Engineer: The target is a DUF6188 family protein from an unclassified Actinotalea, or possibly one domain of it. The site consists of strands, loops and a helical patch.

The target sequence is MYGLPAATDLSALNGLILLQVCVGQNEVILRFDDTSWIRVESAMRLVPNGATPIQEQDGVLRELFAALGAPIEAVQWTVEGTVRIRFQGRDAHVEIVDDDPHYESFMIQLKDQPAIVV

The starting minibinder, 93 residues long, is SEDLTVEERLEALRERAAALGDDVEAVVTPAVDADGNNYVNVEIQRHGPIQIFTKEDYLNSDPDEPVFSPDPDDPAVIETFLIRSDGEIVREN

Predicted starting complex, target first:
């Protein structure tokens, strides 16, 4: 488990429009309108406003599909490797959690930067 | 032997992409982790014009079926690889 670099600034994700959700055998890839992407091999959760996260993959995917075409309105992250994203018009966050016992659990590439391996 | 260098890995992956079609390429991106270790990320992509999948398209879909289908005009990621600087593939999907 690598966590996020201390200097990480994911605020660059705010305003990006979710264009594509690629669902693979072992991964989910989020692609945005500025070529940024997030590739998730770890668990994702749905965090309703003010409520306990719900770890249900189908519910998370439905939230992501419902958010297609919407810009990111809020991003929160920790150096320990948790990222929460809320899309415009949605009242829950999608949470990406670094809880895989392997060293890498998701990757983030911001425009014009090396990808971050978490 | 299976001890390929990064360059040998990239050449093999480019050949793999070429075998899949004229619209498929190996997209190579440098990557780094929090400890500063360097990797090479490779995505085997089917390239095409970008299309925005709209909320209306989602709302017209069956909620009990997978709704996401890559638009044939958008790049689709077919396979991914993370290659450490010594040539070891440490992740593949």
């Amino acid at each position: 488990m690598y966590g996020l670099p201390a200097a990480t600034d994911l605020s660059a994700l705010n305003g990006l429009i979710l264009l594509q959700v690629c669902v693979g055998q072992n991964e989910v890839i989020l692609r945005f309108d500025d070529t940024s992407w997030i590739r998730v091999e770890s668990a994702m959760r749905l965090v309703p406003n003010g409520a306990t996260p719900i770890q249900e993959q189908d519910g998370v995917l439905r939230e992501l599909f419902a958010a297609l075409g919407a810009p990111i309105e809020a991003v929160q992250w920790t150096v320990e490797g948790t990222v929460r994203i809320r899309f415009q018009g949605r009242d829950a966050h999608v949470e990406i959690v670094d809880d895989d016992p392997h060293y890498e659990s998701f990757m983030i590439q911001l425009k014009d930067q090396p990808a971050i391996v978490v | 032997s299976e001890d390929l260098t990064v360059e040998e890995r990239l050449e093999a992956l480019r050949e793999r992409a070429a075998a899949l079609g004229d619209d498929v390429e190996a997209v190579v991106t440098p990557a780094v982790d929090a400890d500063g270790n360097n990797y090479v990320n490779v995505e085997i992509q089917r390239h095409g014009p970008i299309q925005i999948f709209t909320k209306e398209d989602y709302l017209n879909s069956d909620p009990d079926e997978p709704v996401f289908s890559p638009d044939p005009d958008d790049p689709a990621v077919i396979e991914t690889f993370l290659i450490r600087s010594d040539g070891e593939i440490v992740r593949e999907n």

Analyst: Every structure and effect on binding here is a computed prediction, not a measurement.

Engineer: What happens to binding when the binder carries D33N+F68Y+L82A+N93S?

Analyst: Predicted binding deteriorates, so the start remains the incumbent. Neither design has a reliable placement on the target, so contacts cannot explain why.

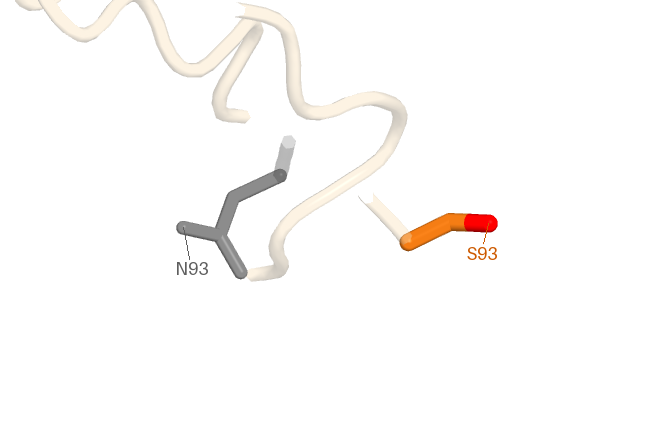
N93S, with the old binder overlaid on the new pose: old side chains are gray, new ones orange and target residues blue, though none is near enough here. Only one of the repeated predictions is pictured each time, with dashes for its possible hydrogen bonds; some don't hold up in repeat predictions, and the text doesn't count them.

Engineer: Does P70A+D74L give better affinity than the incumbent has?

Analyst: Yes, far better predicted affinity, and it becomes the incumbent. A well-defined pose appears, with binder Ala70 hydrogen-bonding backbone to backbone with target Leu19, and binder Leu74 resting against target Leu19 and Gln20. Replacing proline frees a backbone NH, which may permit strand pairing, but neither change is tested alone.

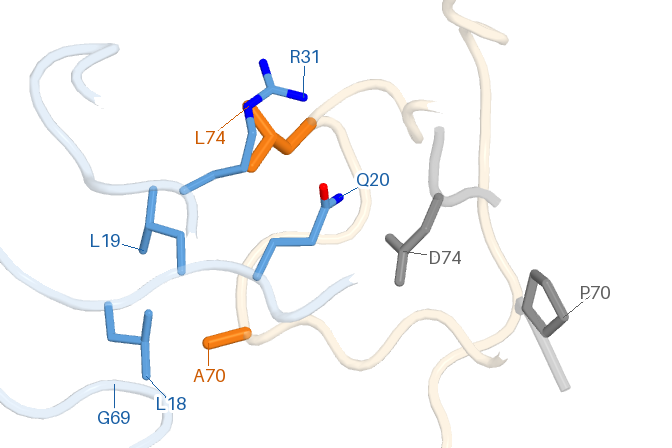
P70A+D74L, old binder overlaid on the new pose, near target Leu19, Gln20 and Arg31.

Engineer: Would the Q45M+F68L mutant outcompete the incumbent?

Analyst: Plausibly not; they are predicted to be evenly matched, so the incumbent stays. Binder position 45 still only grazes target Arg31. Binder position 68 keeps its backbone bond to target Val21 and contact with Phe65, trading target Val23 for Leu68. Another hydrophobic side chain seems acceptable there.

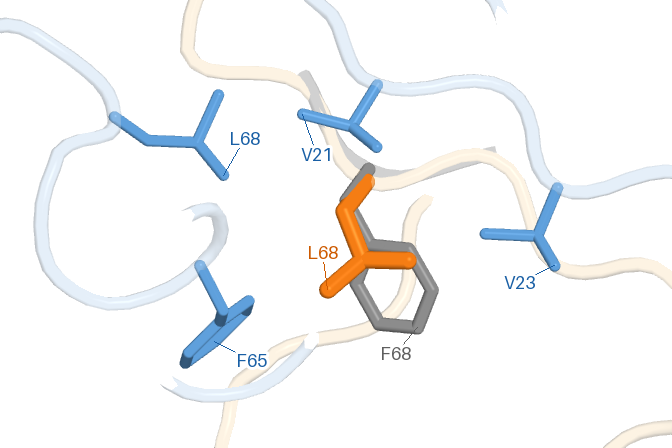
F68L with target Val21, Val23, Phe65 and Leu68.

Engineer: How does binding respond to D33T+V67K+L74M+R91K?

Analyst: It is predicted to deteriorate sharply. Binder Lys91 forms salt bridges with target Glu41 and Glu104, but binder Lys67 loses valine's packing against target Gln20 and Cys22. Neighboring Pro66 loses its backbone bond to target Val23, suggesting disturbed strand pairing.

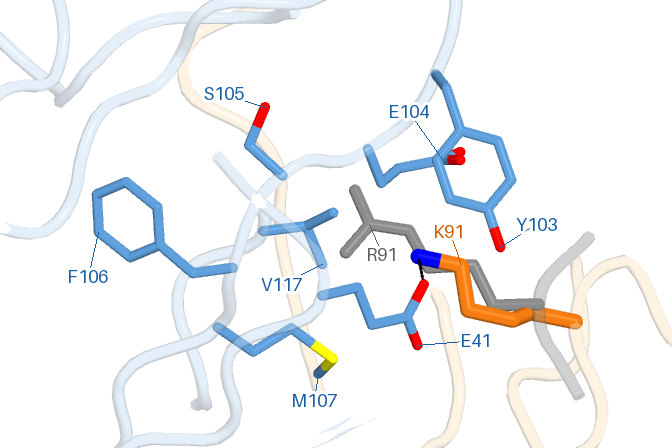
R91K with target Glu41, Tyr103 and Glu104.

Engineer: Does K55V+D64E+E65R+P66Y improve affinity?

Analyst: Yes, modelled affinity is better, and this mutant is carried forward. Binder Arg65 trades glutamate's contact with target Gly24 for Cys22 and a salt bridge to Glu27. Binder Val55 still meets target Phe65, binder Glu64 remains peripheral, and binder Tyr66 keeps the backbone bond to target Val23. The new charge pair may help, though it is not isolated.

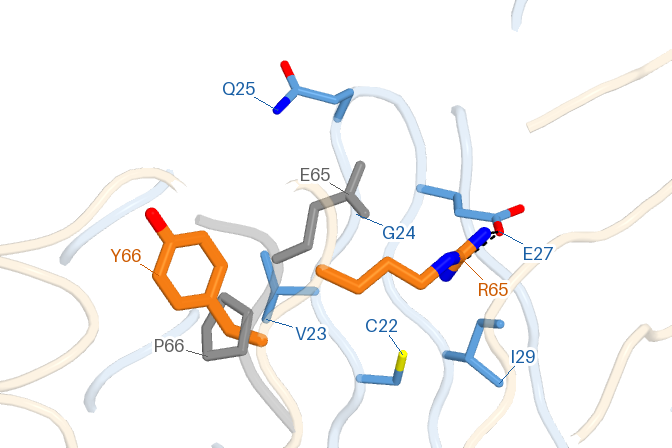
E65R+P66Y with target Cys22, Val23 and Glu27.

Engineer: Would R91S outcompete the incumbent?

Analyst: Plausibly not; the predictions are about even, and arginine stays. Binder Ser91 hydrogen-bonds to target Glu41, which arginine leans against, apparently a fair exchange.

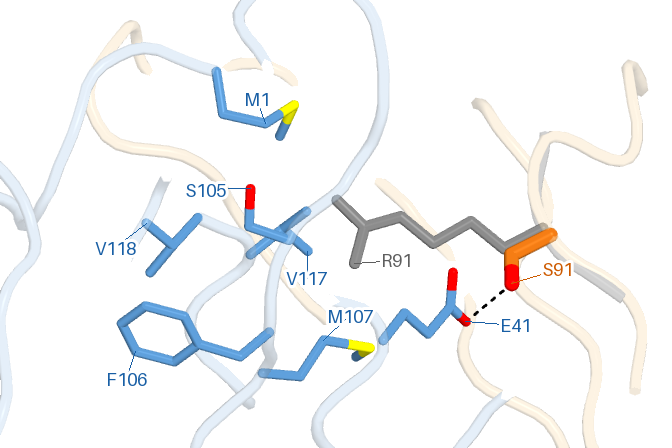
R91S with target Glu41, Met107 and Val117.

Engineer: What happens to binding with T29N+A34F+L59Y+R65Y?

Analyst: Predicted binding falls steeply. Binder Phe34 reaches beyond target Pro5 to Met1 and Leu4, and binder Tyr59 settles against target Asp58 and Arg62. However, binder Tyr65 gives up the salt bridge to target Glu27, a loss that may outweigh the added packing.

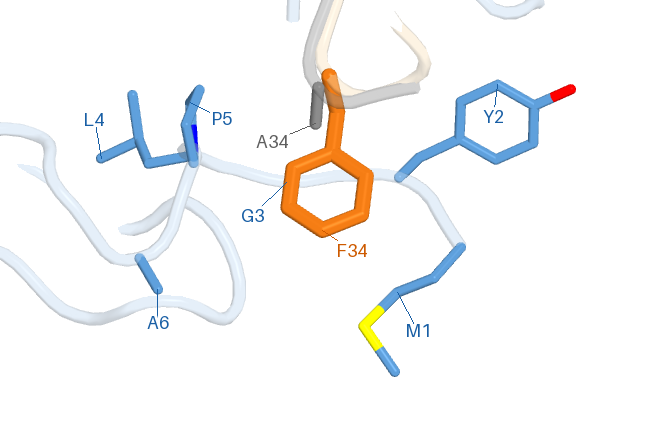
A34F with target Met1, Leu4 and Pro5.

Engineer: Does P75F give better affinity?

Analyst: Yes, computed affinity improves, making this the incumbent. Binder Phe75 retains proline's backbone hydrogen bond to target Gln20 and adds contact with target Arg31. Aromatic rings sit favorably against arginine's flat, charged end, a plausible source of the gain.

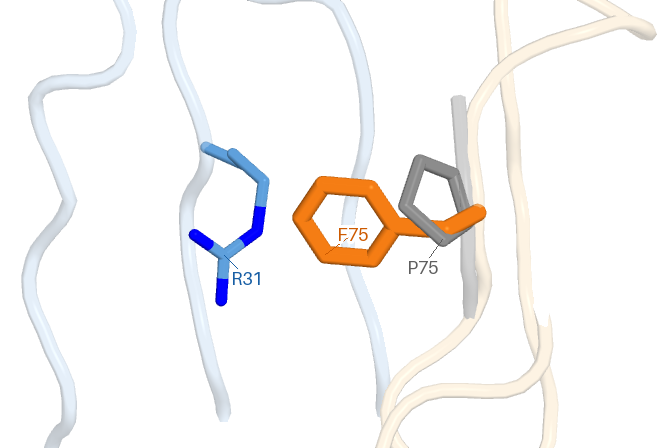
P75F with target Arg31.

Engineer: Would R91Y win the target from the incumbent?

Analyst: Plausibly not; they look evenly matched in the predictions, so nothing is adopted. Binder Tyr91 loses arginine's salt bridges to target Glu41 and Glu104, but hydrogen-bonds to target Glu27 and lies against Arg39 and Glu41, which may compensate.

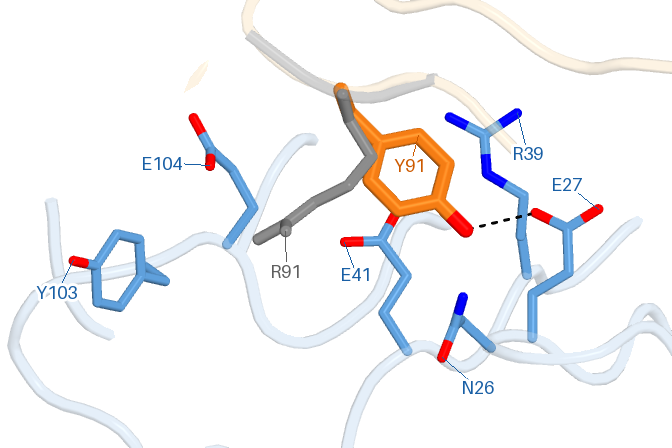
R91Y with target Glu27, Arg39, Glu41 and Glu104.

Engineer: What does D33L+Y66W+A76D+L82M do to binding?

Analyst: Binding is expected to weaken greatly. Binder Leu33 loses aspartate's contact with target Tyr2, while binder Met82 keeps leucine's partners. Binder Pro30 and Tyr39 also part from target Pro114 and Val117, respectively. That flank may be loosening, but no single change can be blamed.

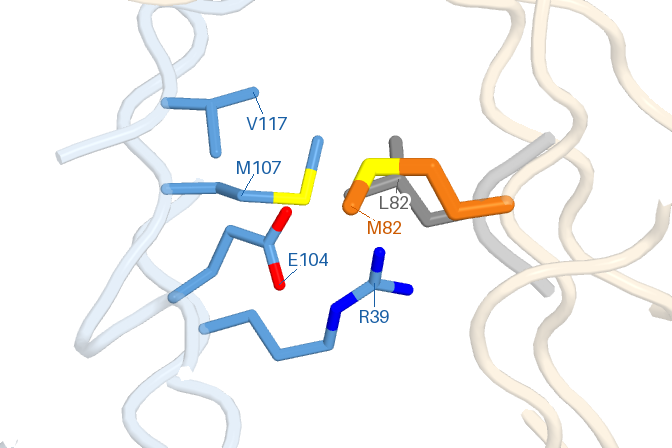
L82M with target Glu104, Met107 and Val117.

Engineer: Is affinity better with V55H?

Analyst: No, predicted affinity is about equal, and valine stays. Binder His55 still touches target Phe65, adding contact with Arg62 and a hydrogen bond to Asp58. Binder Tyr58 loses its own bond to that aspartate, so gain and loss may cancel.

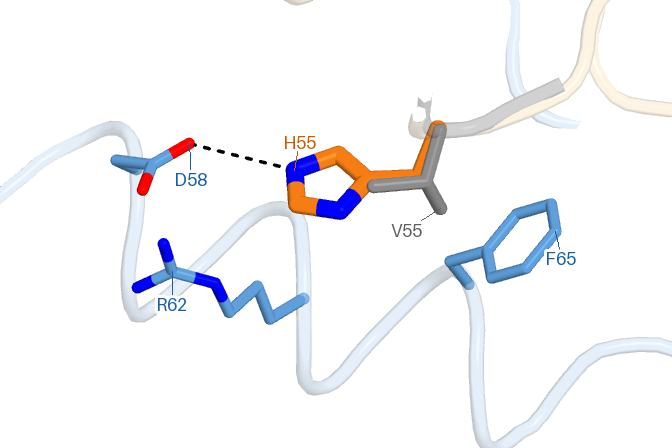
V55H with target Asp58, Arg62 and Phe65.

Engineer: Would T29S+F75L+F81N+L82M outcompete the incumbent?

Analyst: No, it is predicted to lose heavily. Binder Leu75 and Met82 retain the old partners, but binder Ser29 now only brushes target Gln109, and binder Asn81 loses a faint contact with target Arg39. These modest shifts do not readily explain so large a drop.

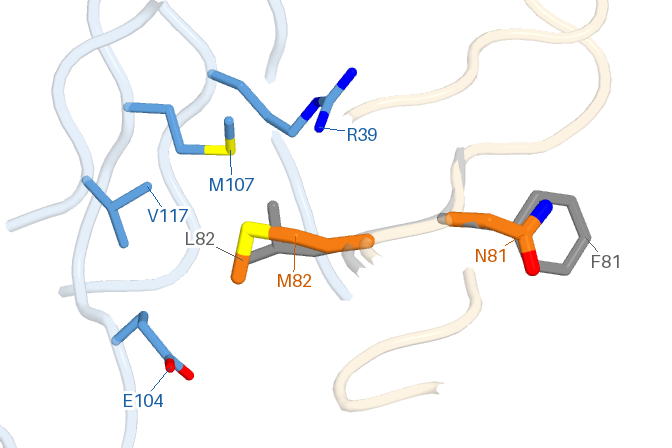
F81N+L82M with target Arg39, Glu104, Met107 and Val117.

Engineer: What happens to binding with N41R+F81I?

Analyst: Modelled binding deteriorates severely. In the incumbent, binder Asn41 hydrogen-bonds to target Arg39. Its replacement loses that bond and brings positive charge near target Arg31. Repulsion is a reasonable inference, although binder Ile81, with no lasting target contact, could also contribute.

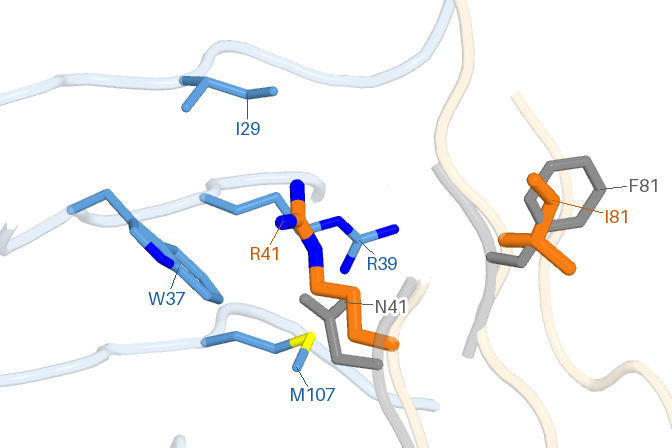
N41R+F81I with target Trp37, Arg39 and Met107.

Engineer: Does E43S+Y58W+R65H+V77L give better affinity?

Analyst: No, far poorer predicted affinity. Binder Ser43 and His65 lose the salt bridges to target Arg31 and Glu27, respectively. Binder Trp58 spreads across the target helix but lacks tyrosine's hydrogen bond to target Asp58, while binder Leu77 still meets target Ile29. Extra bulk seems a poor substitute for matched polar groups.

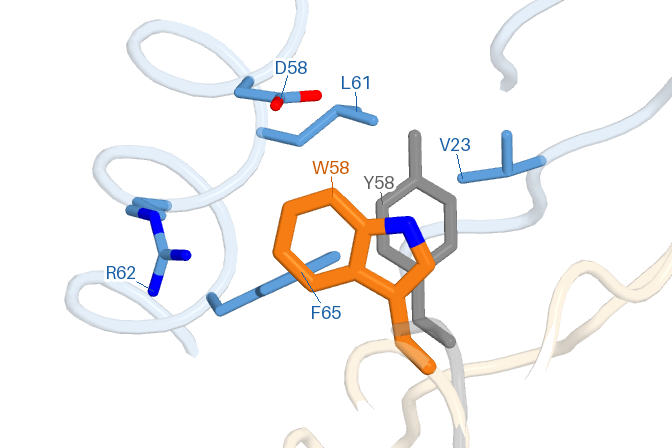
Y58W with target Asp58, Leu61 and Arg62.

Engineer: Would T29M+Y66I+A76N+R91Q beat the incumbent?

Analyst: No, it is expected to lose. Binder Met29 shifts from target Gln109 to Trp37, and binder Gln91 lacks the salt bridges to target Glu41 and Glu104. R91Y loses those too without a clear penalty, so their loss is not a sufficient explanation.

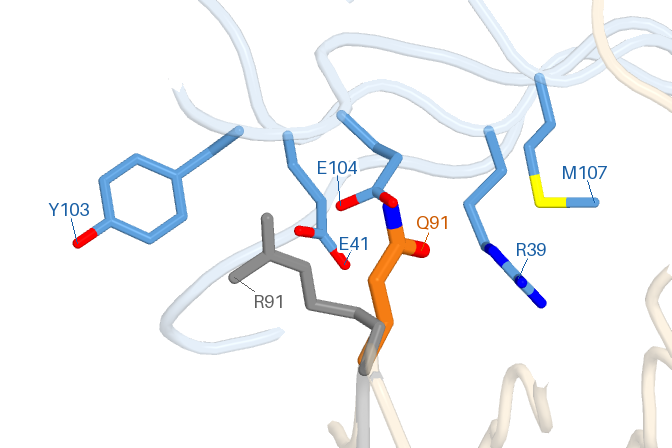
R91Q with target Glu41, Tyr103 and Glu104.

Engineer: How does binding fare with T29F+F68E+L74V+F75W?

Analyst: It is predicted to be much weaker. Binder Glu68 keeps the backbone bond but loses the ring's packing against target Val21 and Val23, and a charge on this hydrophobic patch is probably costly. Binder Val74 and Trp75 also lose contact with target Leu19 and Arg31, respectively.

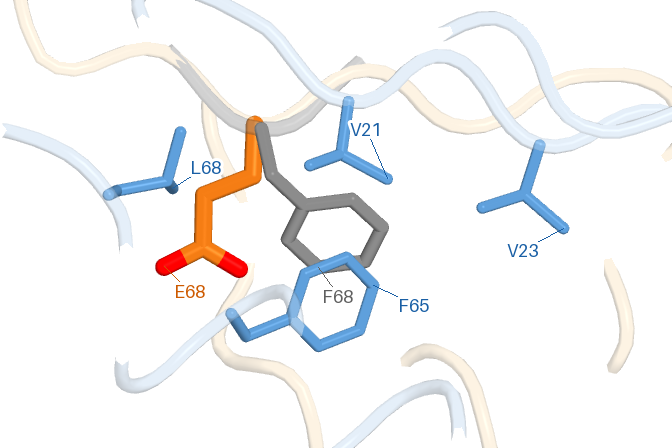
F68E with target Val21, Val23, Phe65 and Leu68.

Engineer: Does Y39R+E64D+F68Y+R91N improve affinity?

Analyst: No, computed affinity is poorer. Binder Tyr68 preserves phenylalanine's contacts, and binder Asn91 keeps only a hydrogen bond to target Glu41. Binder Arg39 exchanges packing against target Val117 for a salt bridge with Glu104. Binder Asp33 also leaves that valine, so uncovering it may matter.

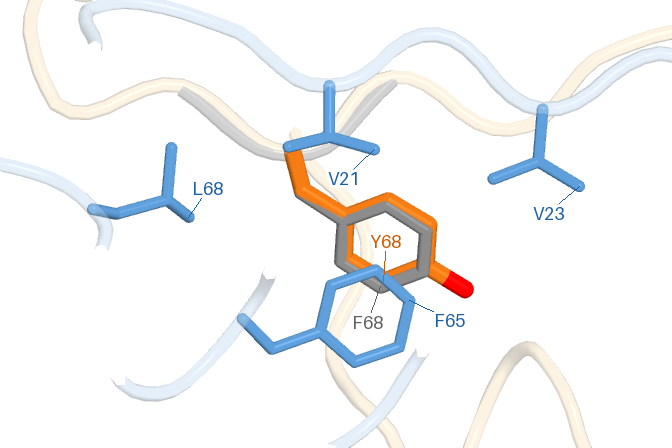
F68Y with target Val21, Val23, Phe65 and Leu68.

Engineer: Would A12L+F81A outcompete the incumbent?

Analyst: Plausibly not; they are predicted to be level, and the incumbent stands. Binder position 12 stays off the interface, and binder Ala81 gives up only a glancing touch on target Arg39. The ring there appears dispensable.

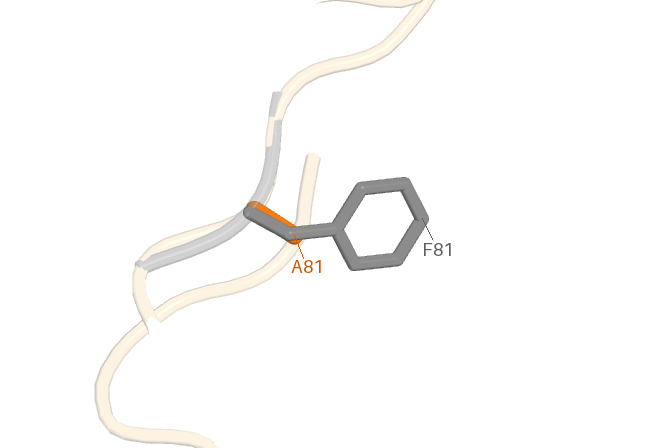
F81A, with no target residue near enough to draw.

Engineer: Which design is best overall?

Analyst: The one carrying K55V+D64E+E65R+P66Y+P70A+D74L+P75F, predicted to bind far better than the start, with a confidently modelled interface.

Its sequence is SEDLTVEERLEALRERAAALGDDVEAVVTPAVDADGNNYVNVEIQRHGPIQIFTVEDYLNSDPERYVFSADPDLFAVIETFLIRSDGEIVREN

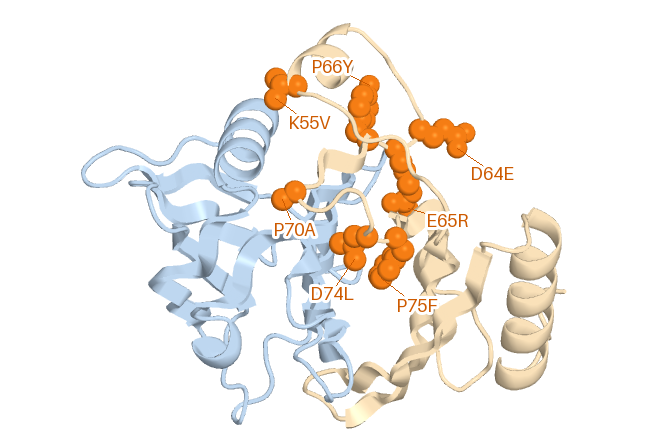
The final complex, with the target pale blue, the binder pale orange and side chains differing from the start as orange spheres.

Engineer: What does this target want from a binder?

Analyst: The predictions favor backbone pairing along two target strands: binder positions 66, 68 and 70 with target Val23, Val21 and Leu19, and binder Pro30 and Val32 with the target's Ala115 to Val117 stretch.

Around that frame they favor hydrophobic cover. Binder position 68 suits phenylalanine or leucine against target Phe65, binder Leu74 covers target Leu19, and binder Tyr39 and Leu82 cover target Val117. Binder Phe75, against target Arg31, is the only gain traced to a single change.

They also favor matched polar groups: binder Arg65 with target Glu27, binder Glu43 with target Arg31, and neutral binder Asn41 with target Arg39. Binder positions 55, 81 and 91 allow some variety. On the evidence of combined changes, the binder should avoid proline at 70, charge at 67 or 68, arginine at 41, and trading the salt bridges at 43 and 65 for bulk elsewhere.